# Fitting a minibinder to the strand edge of an AA1-like domain

The binder covers an exposed β-strand and its neighbouring loops on the target, an AA1-like domain-containing protein from Hypoxylaceae. This surface offers backbone groups for strand pairing, hydrophobic side chains and several acidic residues.

Target sequence: MKLSIAALAAAFTGAAADFWLLYLHRDSSTGWVVVSHSGGAFTNDPDLKCDRDAKGHSIYEDAGDVSGSQPGMRTVPGIFVGAPLYRDPLDVVEFNTLDNAPGHHTIYKDRDYAMVNVDGYKSGQCYLNRSYTYSLDCDVAETHVRLSGSSMFFCESDIDVANFDFFINEDI

Starting 65-residue minibinder: MLIINRIKHISDDTREFLVIGKNGKSTYYKVDKDGIDKMEPDKDTLTDEELEIVKEVIKLIFKKR

Structure prediction before any mutation:
């Protein structure tokens, strides 16, 4: 018996809701004032572009604690401001996006980059993938936005982050 | 350029900033949500105008959480 190639490919690609975890540094400048921050970002499409993505990603900042209702991204070892990209491998990446997808999960290097939820159950499988690097210069109205960074992981899961890609305005 | 780097936050109520004045010198602030107006001047790094802008930006950053 021979399945169609389209049907077979769909069966083997499996997860409808795969996502990428990126590490981004964002500079937003207006006049002579710049506000900068760095952290994790989530997307279904890691090929970032100015017209879609200059406003488009909530950045979950580097944090020491992301438990409970504290949003952000915590890493072990910690990422120093502005230069995490050569630190491979990270032993732990924990993120908390509160009520937004993907939610609160932790990726463990020593579990082959399994992703687990707050209850300790496997919620996804991540793969280290730094194949996307970013150096975008974008103009958004009166603001110049510079996005830099790279992808960190591709994660297979049931989690849909597509609706999260709408930027919640220029969140700084 | 006055640059306000949000570096690492300890909690929703306390955050760390590395601020670079227009003169290119930097200073560090660890700021409690209720202590923004009490941030100490660093006259070698920031003018009074720059510090007031920094305080206003930091207030907006805390408001969004």

The binder's first strand pairs with target Trp32, Val34 and Ser36, then with target Asp62 and Gly64 in an acidic loop. Its helix rests against target Trp32 and Val33. Every structure and outcome here is computed, and none is measured.

## The exposed tryptophan and the acidic loop

Trial 1 makes K22Q and E50A, and ranks far lower than the starting design. Binder Lys22 and Glu50 both lie against target Trp32, and the variant cannot be placed reliably. Their long side chains may help cover the indole ring, although the two effects cannot be separated.

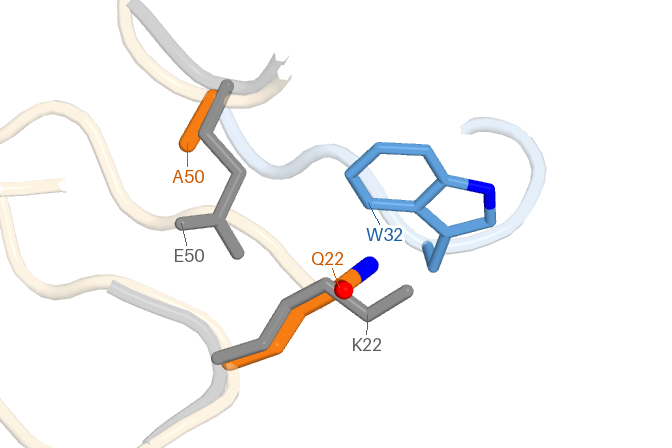
K22Q and E50A beside target Trp32, overlaid on the earlier pose, with old side chains gray, new ones orange and target residues blue. Only one of the repeated predictions is pictured each time, with dashes for its possible hydrogen bonds; the text follows the consensus of the predictions, so the two can differ.

Trial 2, H9R with L60E, ranks higher and becomes the running best. Binder Arg9 keeps the histidine's backbone hydrogen bonds to target Asp62 and Gly64 and its contact with target Ala63. It also reaches target Pro71, packing against it and hydrogen bonding to its backbone. Helix position 60 has no lasting contact before or after, so arginine's reach is the likelier explanation.

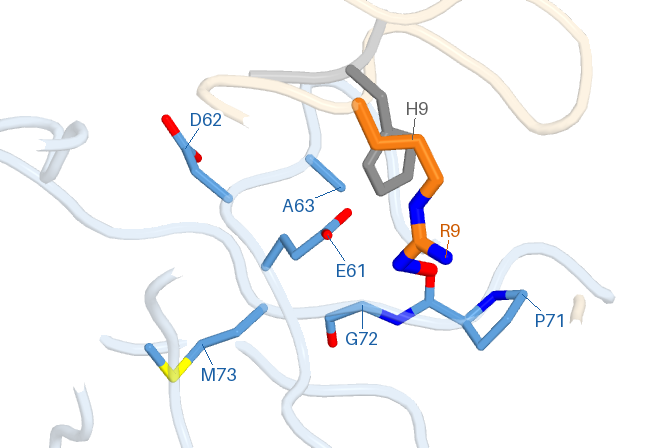
H9R among target Glu61, Asp62, Ala63 and Pro71.

## Along the paired strands

In trial 3, N5E, I7L and D12N together come out ahead in the prediction, and all are carried forward. Binder Glu5 trades a hydrogen bond to target Ser36 for packing against target Ser36 and Val81, despite the nearby negative charge of target Asp27. Binder Leu7 retains the contact with target Val81, while Asn12 only brushes the target loop around Gln70. Binder Arg9 stops packing against target Pro71 and engages target Glu61 and the Asp65 backbone. Fuller coverage of the target's valine may contribute.

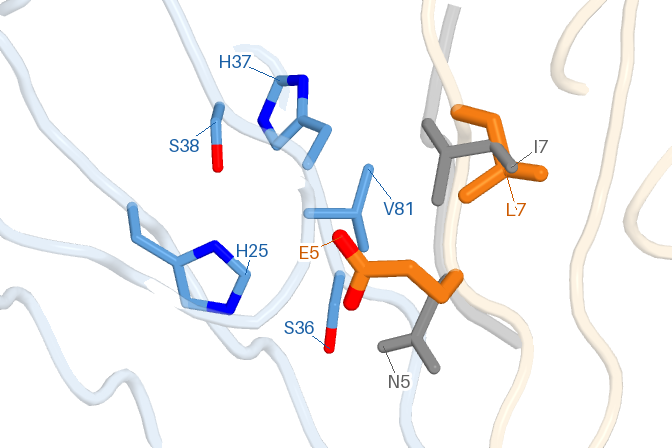
N5E and I7L near target Ser36, His37 and Val81.

Trial 4 combines L2A, L7Q and I53L and scores far below the running best. The original side chains touch target Trp32, Val33 and Val81, and no dependable pose emerges without them. Shortening one leucine and making another polar plausibly costs hydrophobic packing.

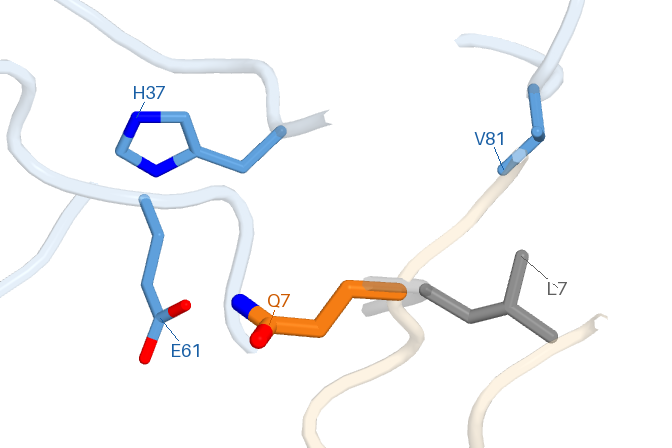
L7Q overlaid on the earlier pose, with target His37, Glu61 and Val81.

Trial 5, with E5R, R15Q and I53L, is predicted to be very harmful. Reversing the charge near target Asp27 looks attractive, but glutamine cannot preserve binder Arg15's salt bridge to target Glu61. With the variant's placement uncertain, the cause stays open.

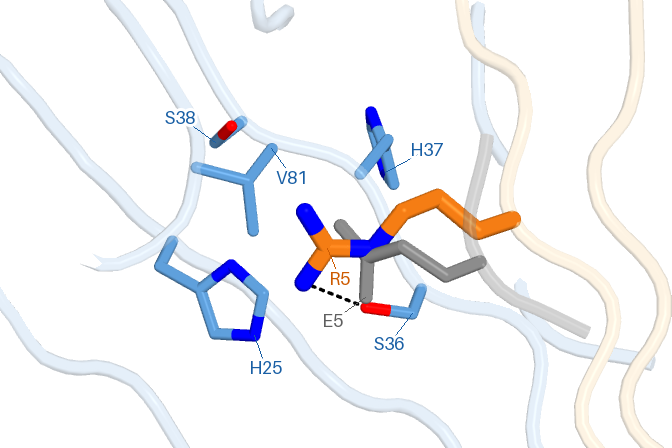
E5R near target His25, Ser36 and Val81.

Trial 6 introduces R6Y and G35E, scores above the running best and replaces it. Binder Tyr6 keeps the backbone bond to target Ser36 and the contact with target His37, and rests against target Glu61 where arginine formed a salt bridge. Binder Arg9 packs against target Pro71 again, and binder Asn12 gains hydrogen bonds to target Ser69 and Gln70. Binder Glu35 makes no persistent contact, which suggests that the aromatic ring helps seat the strand.

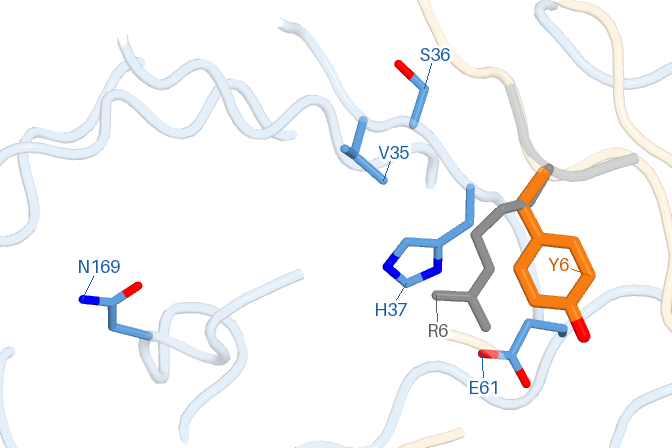
R6Y beside target Ser36, His37 and Glu61.

With I3V and I4Y, trial 7 ranks far lower. Binder Ile3 touches target Val34, and binder Ile4 pairs with the backbone of target Val34 and Ser36. The variant has no trustworthy pose, perhaps because a bulky ring or a shortened neighbour disturbs this pairing.

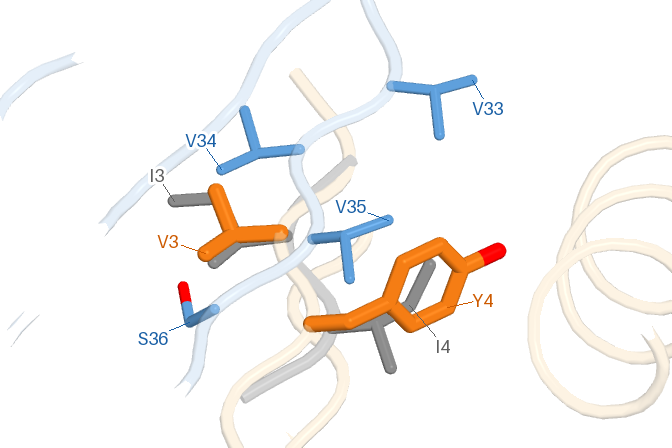
I3V and I4Y along target Val33 to Ser36.

## The loops flanking the strand pair

Trial 8 pairs L7F with K64V and comes out far behind in the prediction. The binder shifts: its Phe7 leaves target Val81, and its Arg9 loses the backbone bond to target Asp62. Binder Val64 touches target Ser58 and Phe167 in place of lysine's salt bridge to target Asp171. Either substitution could be responsible.

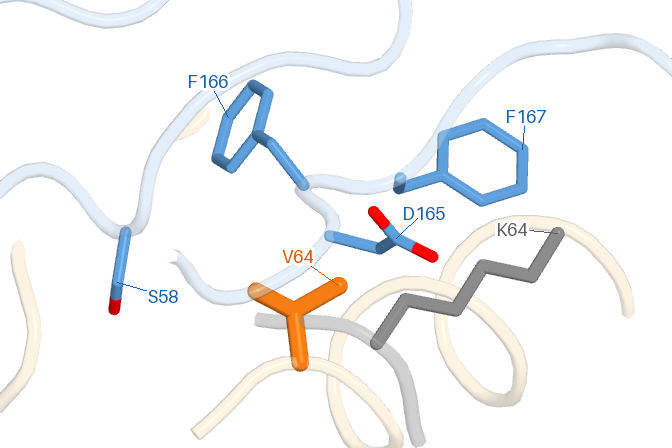
K64V near target Ser58 and Phe167, with the old binder overlaid on the new pose.

M1V, K8S and R9W, in trial 9, are together predicted to be very harmful. The replaced residues contact target Trp32, Ala63 and Pro71, and binder Arg9 by now also forms a salt bridge with target Glu61. Tryptophan cannot supply that charge, which may be one reason no clear pose is found.

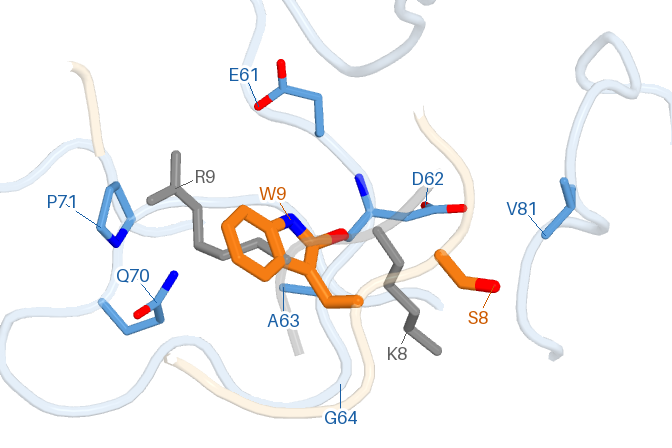
K8S and R9W near target Glu61, Ala63 and Pro71.

Trial 10 makes M1Y and N12H, and ranks lower. Binder Tyr1 keeps contact with target Trp32 and adds target Val34. However, binder His12 loses the hydrogen bond to target Ser69 and the packing against target Gln70, and binder Lys64 loses its salt bridge. These losses seem to outweigh the added contact.

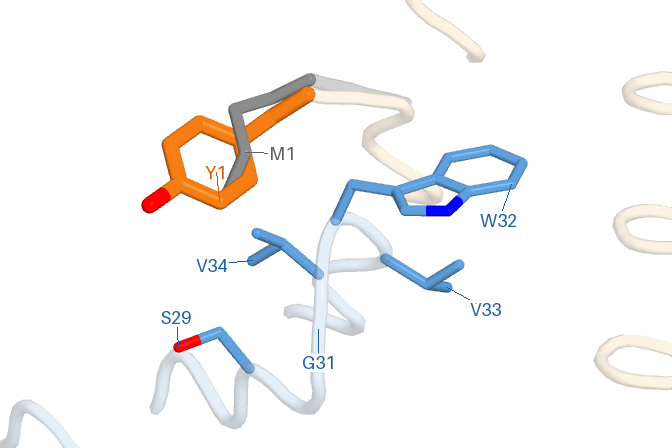
M1Y beside target Trp32 and Val34.

In trial 11, L7F with R9Q scores far below the running best. The pose moves, and binder Phe7 again misses target Val81. Binder Gln9 still touches target Pro71 but has neither arginine's salt bridge nor its hydrogen bonds, so both changes may unseat this end of the strand.

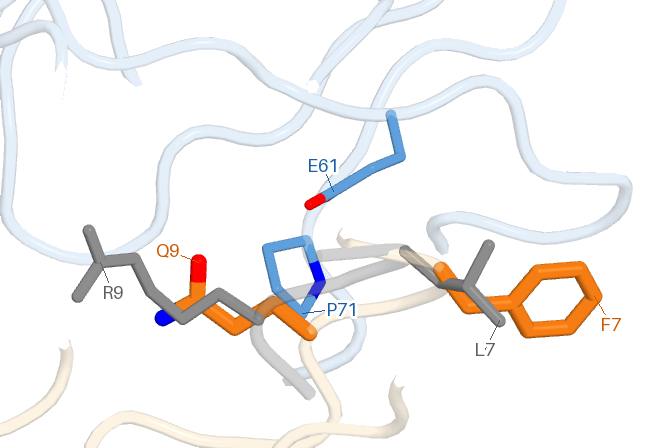
L7F and R9Q with target Glu61 and Pro71, the old binder overlaid on the new pose.

Trial 12 tries L7A and K8R, which rank far lower. The binder is displaced, its Ala7 no longer reaching target Val81 and its Arg8 lacking lysine's contact with target Ala63. A small side chain may suit position 7 no better than a large one.

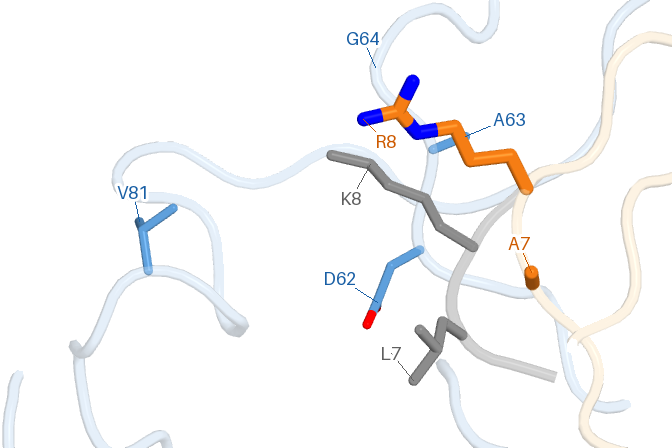
L7A and K8R near target Ala63 and Val81.

Trial 13 brings L2I, I3F and L7Y, and falls far behind in the prediction. Binder Ile2 keeps its backbone pairing but stops packing against target Trp32, while binder Phe3 still meets target Val34. Binder Tyr7 loses target Val81 and the pose shifts, echoing the phenylalanine variants.

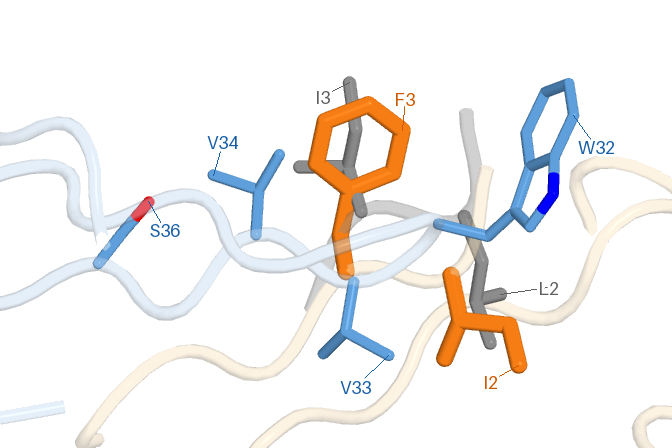
L2I and I3F beside target Trp32 and Val34.

## Around the acidic loop

The trial 14 substitutions, R9F, V57F and K64H, are predicted to be strongly harmful as a set. They remove the binder's salt-bridge partners for target Glu61 and Asp171 and enlarge the helix residue facing target Val35. Lost charge or crowding could explain why the binder cannot be positioned with confidence.

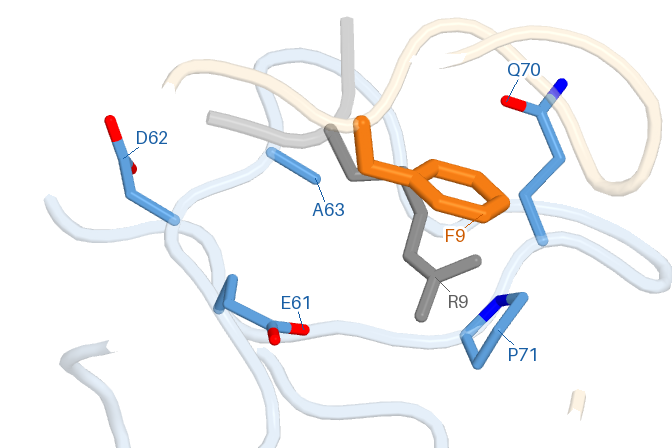
R9F among target Glu61, Ala63 and Pro71.

Trial 15, R9P with E50I, scores far below the running best and yields no reliable pose. Proline lacks both arginine's charge and the backbone NH used in strand pairing, so it probably fits poorly opposite target Asp62 and Gly64. Replacing binder Glu50 beside target Trp32 may add to the cost.

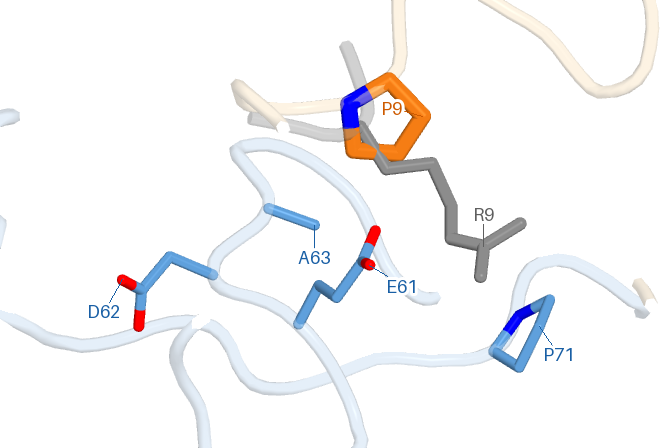
R9P near target Glu61, Asp62 and Pro71.

With L7M and N12D, trial 16 ranks far lower. Binder Met7 loses target Val81 and only grazes target Asp62, while binder Asp12 lets go of target Ser69 and Gln70. Hydrophobicity alone may not suffice at position 7, and added negative charge may be unwelcome near an acidic loop.

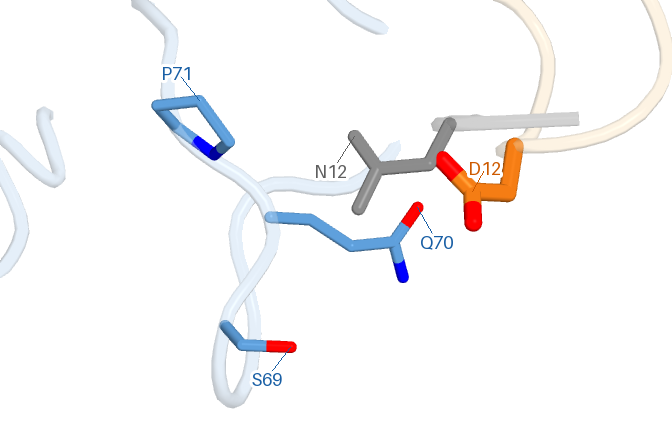
N12D beside target Ser69, Gln70 and Pro71.

Trial 17 makes Y6I and S11N, and comes out far behind in the prediction. Binder Ile6 keeps its contacts with target Ser36 and His37 but touches target Val35 instead of Glu61, and binder Arg9 loses its backbone bond to target Gly64. Binder position 11 only skims target Gln70 either way, making the missing ring the likelier cause.

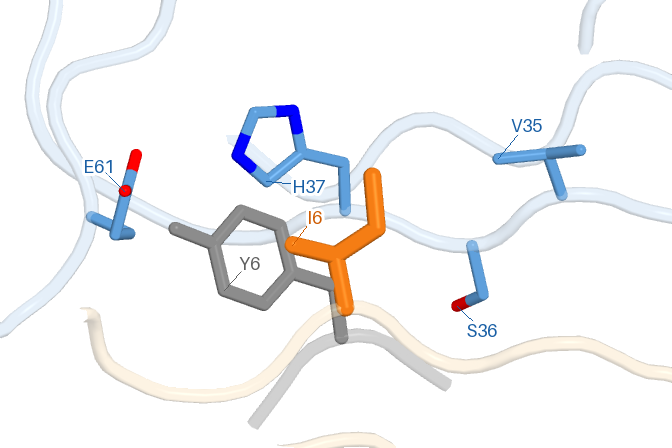
Y6I among target Val35, His37 and Glu61.

## The whole interface

The best design overall comes from trial 6. It carries N5E, R6Y, I7L, H9R, D12N, G35E and L60E, ranks far higher than the start and has a confidently predicted interface.

Final sequence: MLIIEYLKRISNDTREFLVIGKNGKSTYYKVDKDEIDKMEPDKDTLTDEELEIVKEVIKEIFKKR

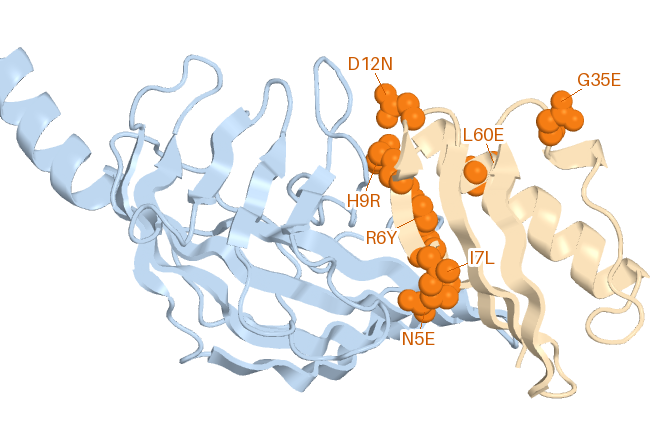
The final complex, with the target pale blue, the binder pale orange and side chains that differ from the start as orange spheres.

The predictions favor a strand whose backbone pairs with target Trp32, Val34 and Ser36 through binder positions 2, 4 and 6, and with target Asp62 and Gly64 through position 9. Because every trial changes several residues, individual side-chain preferences remain inferences.

Along the binder strand, the favored pattern is aliphatic residues at 2 to 4, a tolerated glutamate at 5, tyrosine at 6 against target His37 and Glu61, and leucine or isoleucine at 7 against target Val81. Arginine at 9 spans target Glu61 and Pro71, and asparagine at 12 hydrogen bonds to target Ser69 and Gln70. Around the strand, binder Lys22, Glu50 and Ile53 cover target Trp32, binder Val57 meets target Val35, and binder Glu60 and Ile61 meet target Ile172. Binder Lys64 and Arg65 supply positive charge to target Asp171 and Glu61.

The predictions disfavor variants that put aromatic, tiny, polar or unbranched side chains at binder position 7, replace its Arg9 or Asn12, add bulk at 4 or 57, or trim the side chains around target Trp32.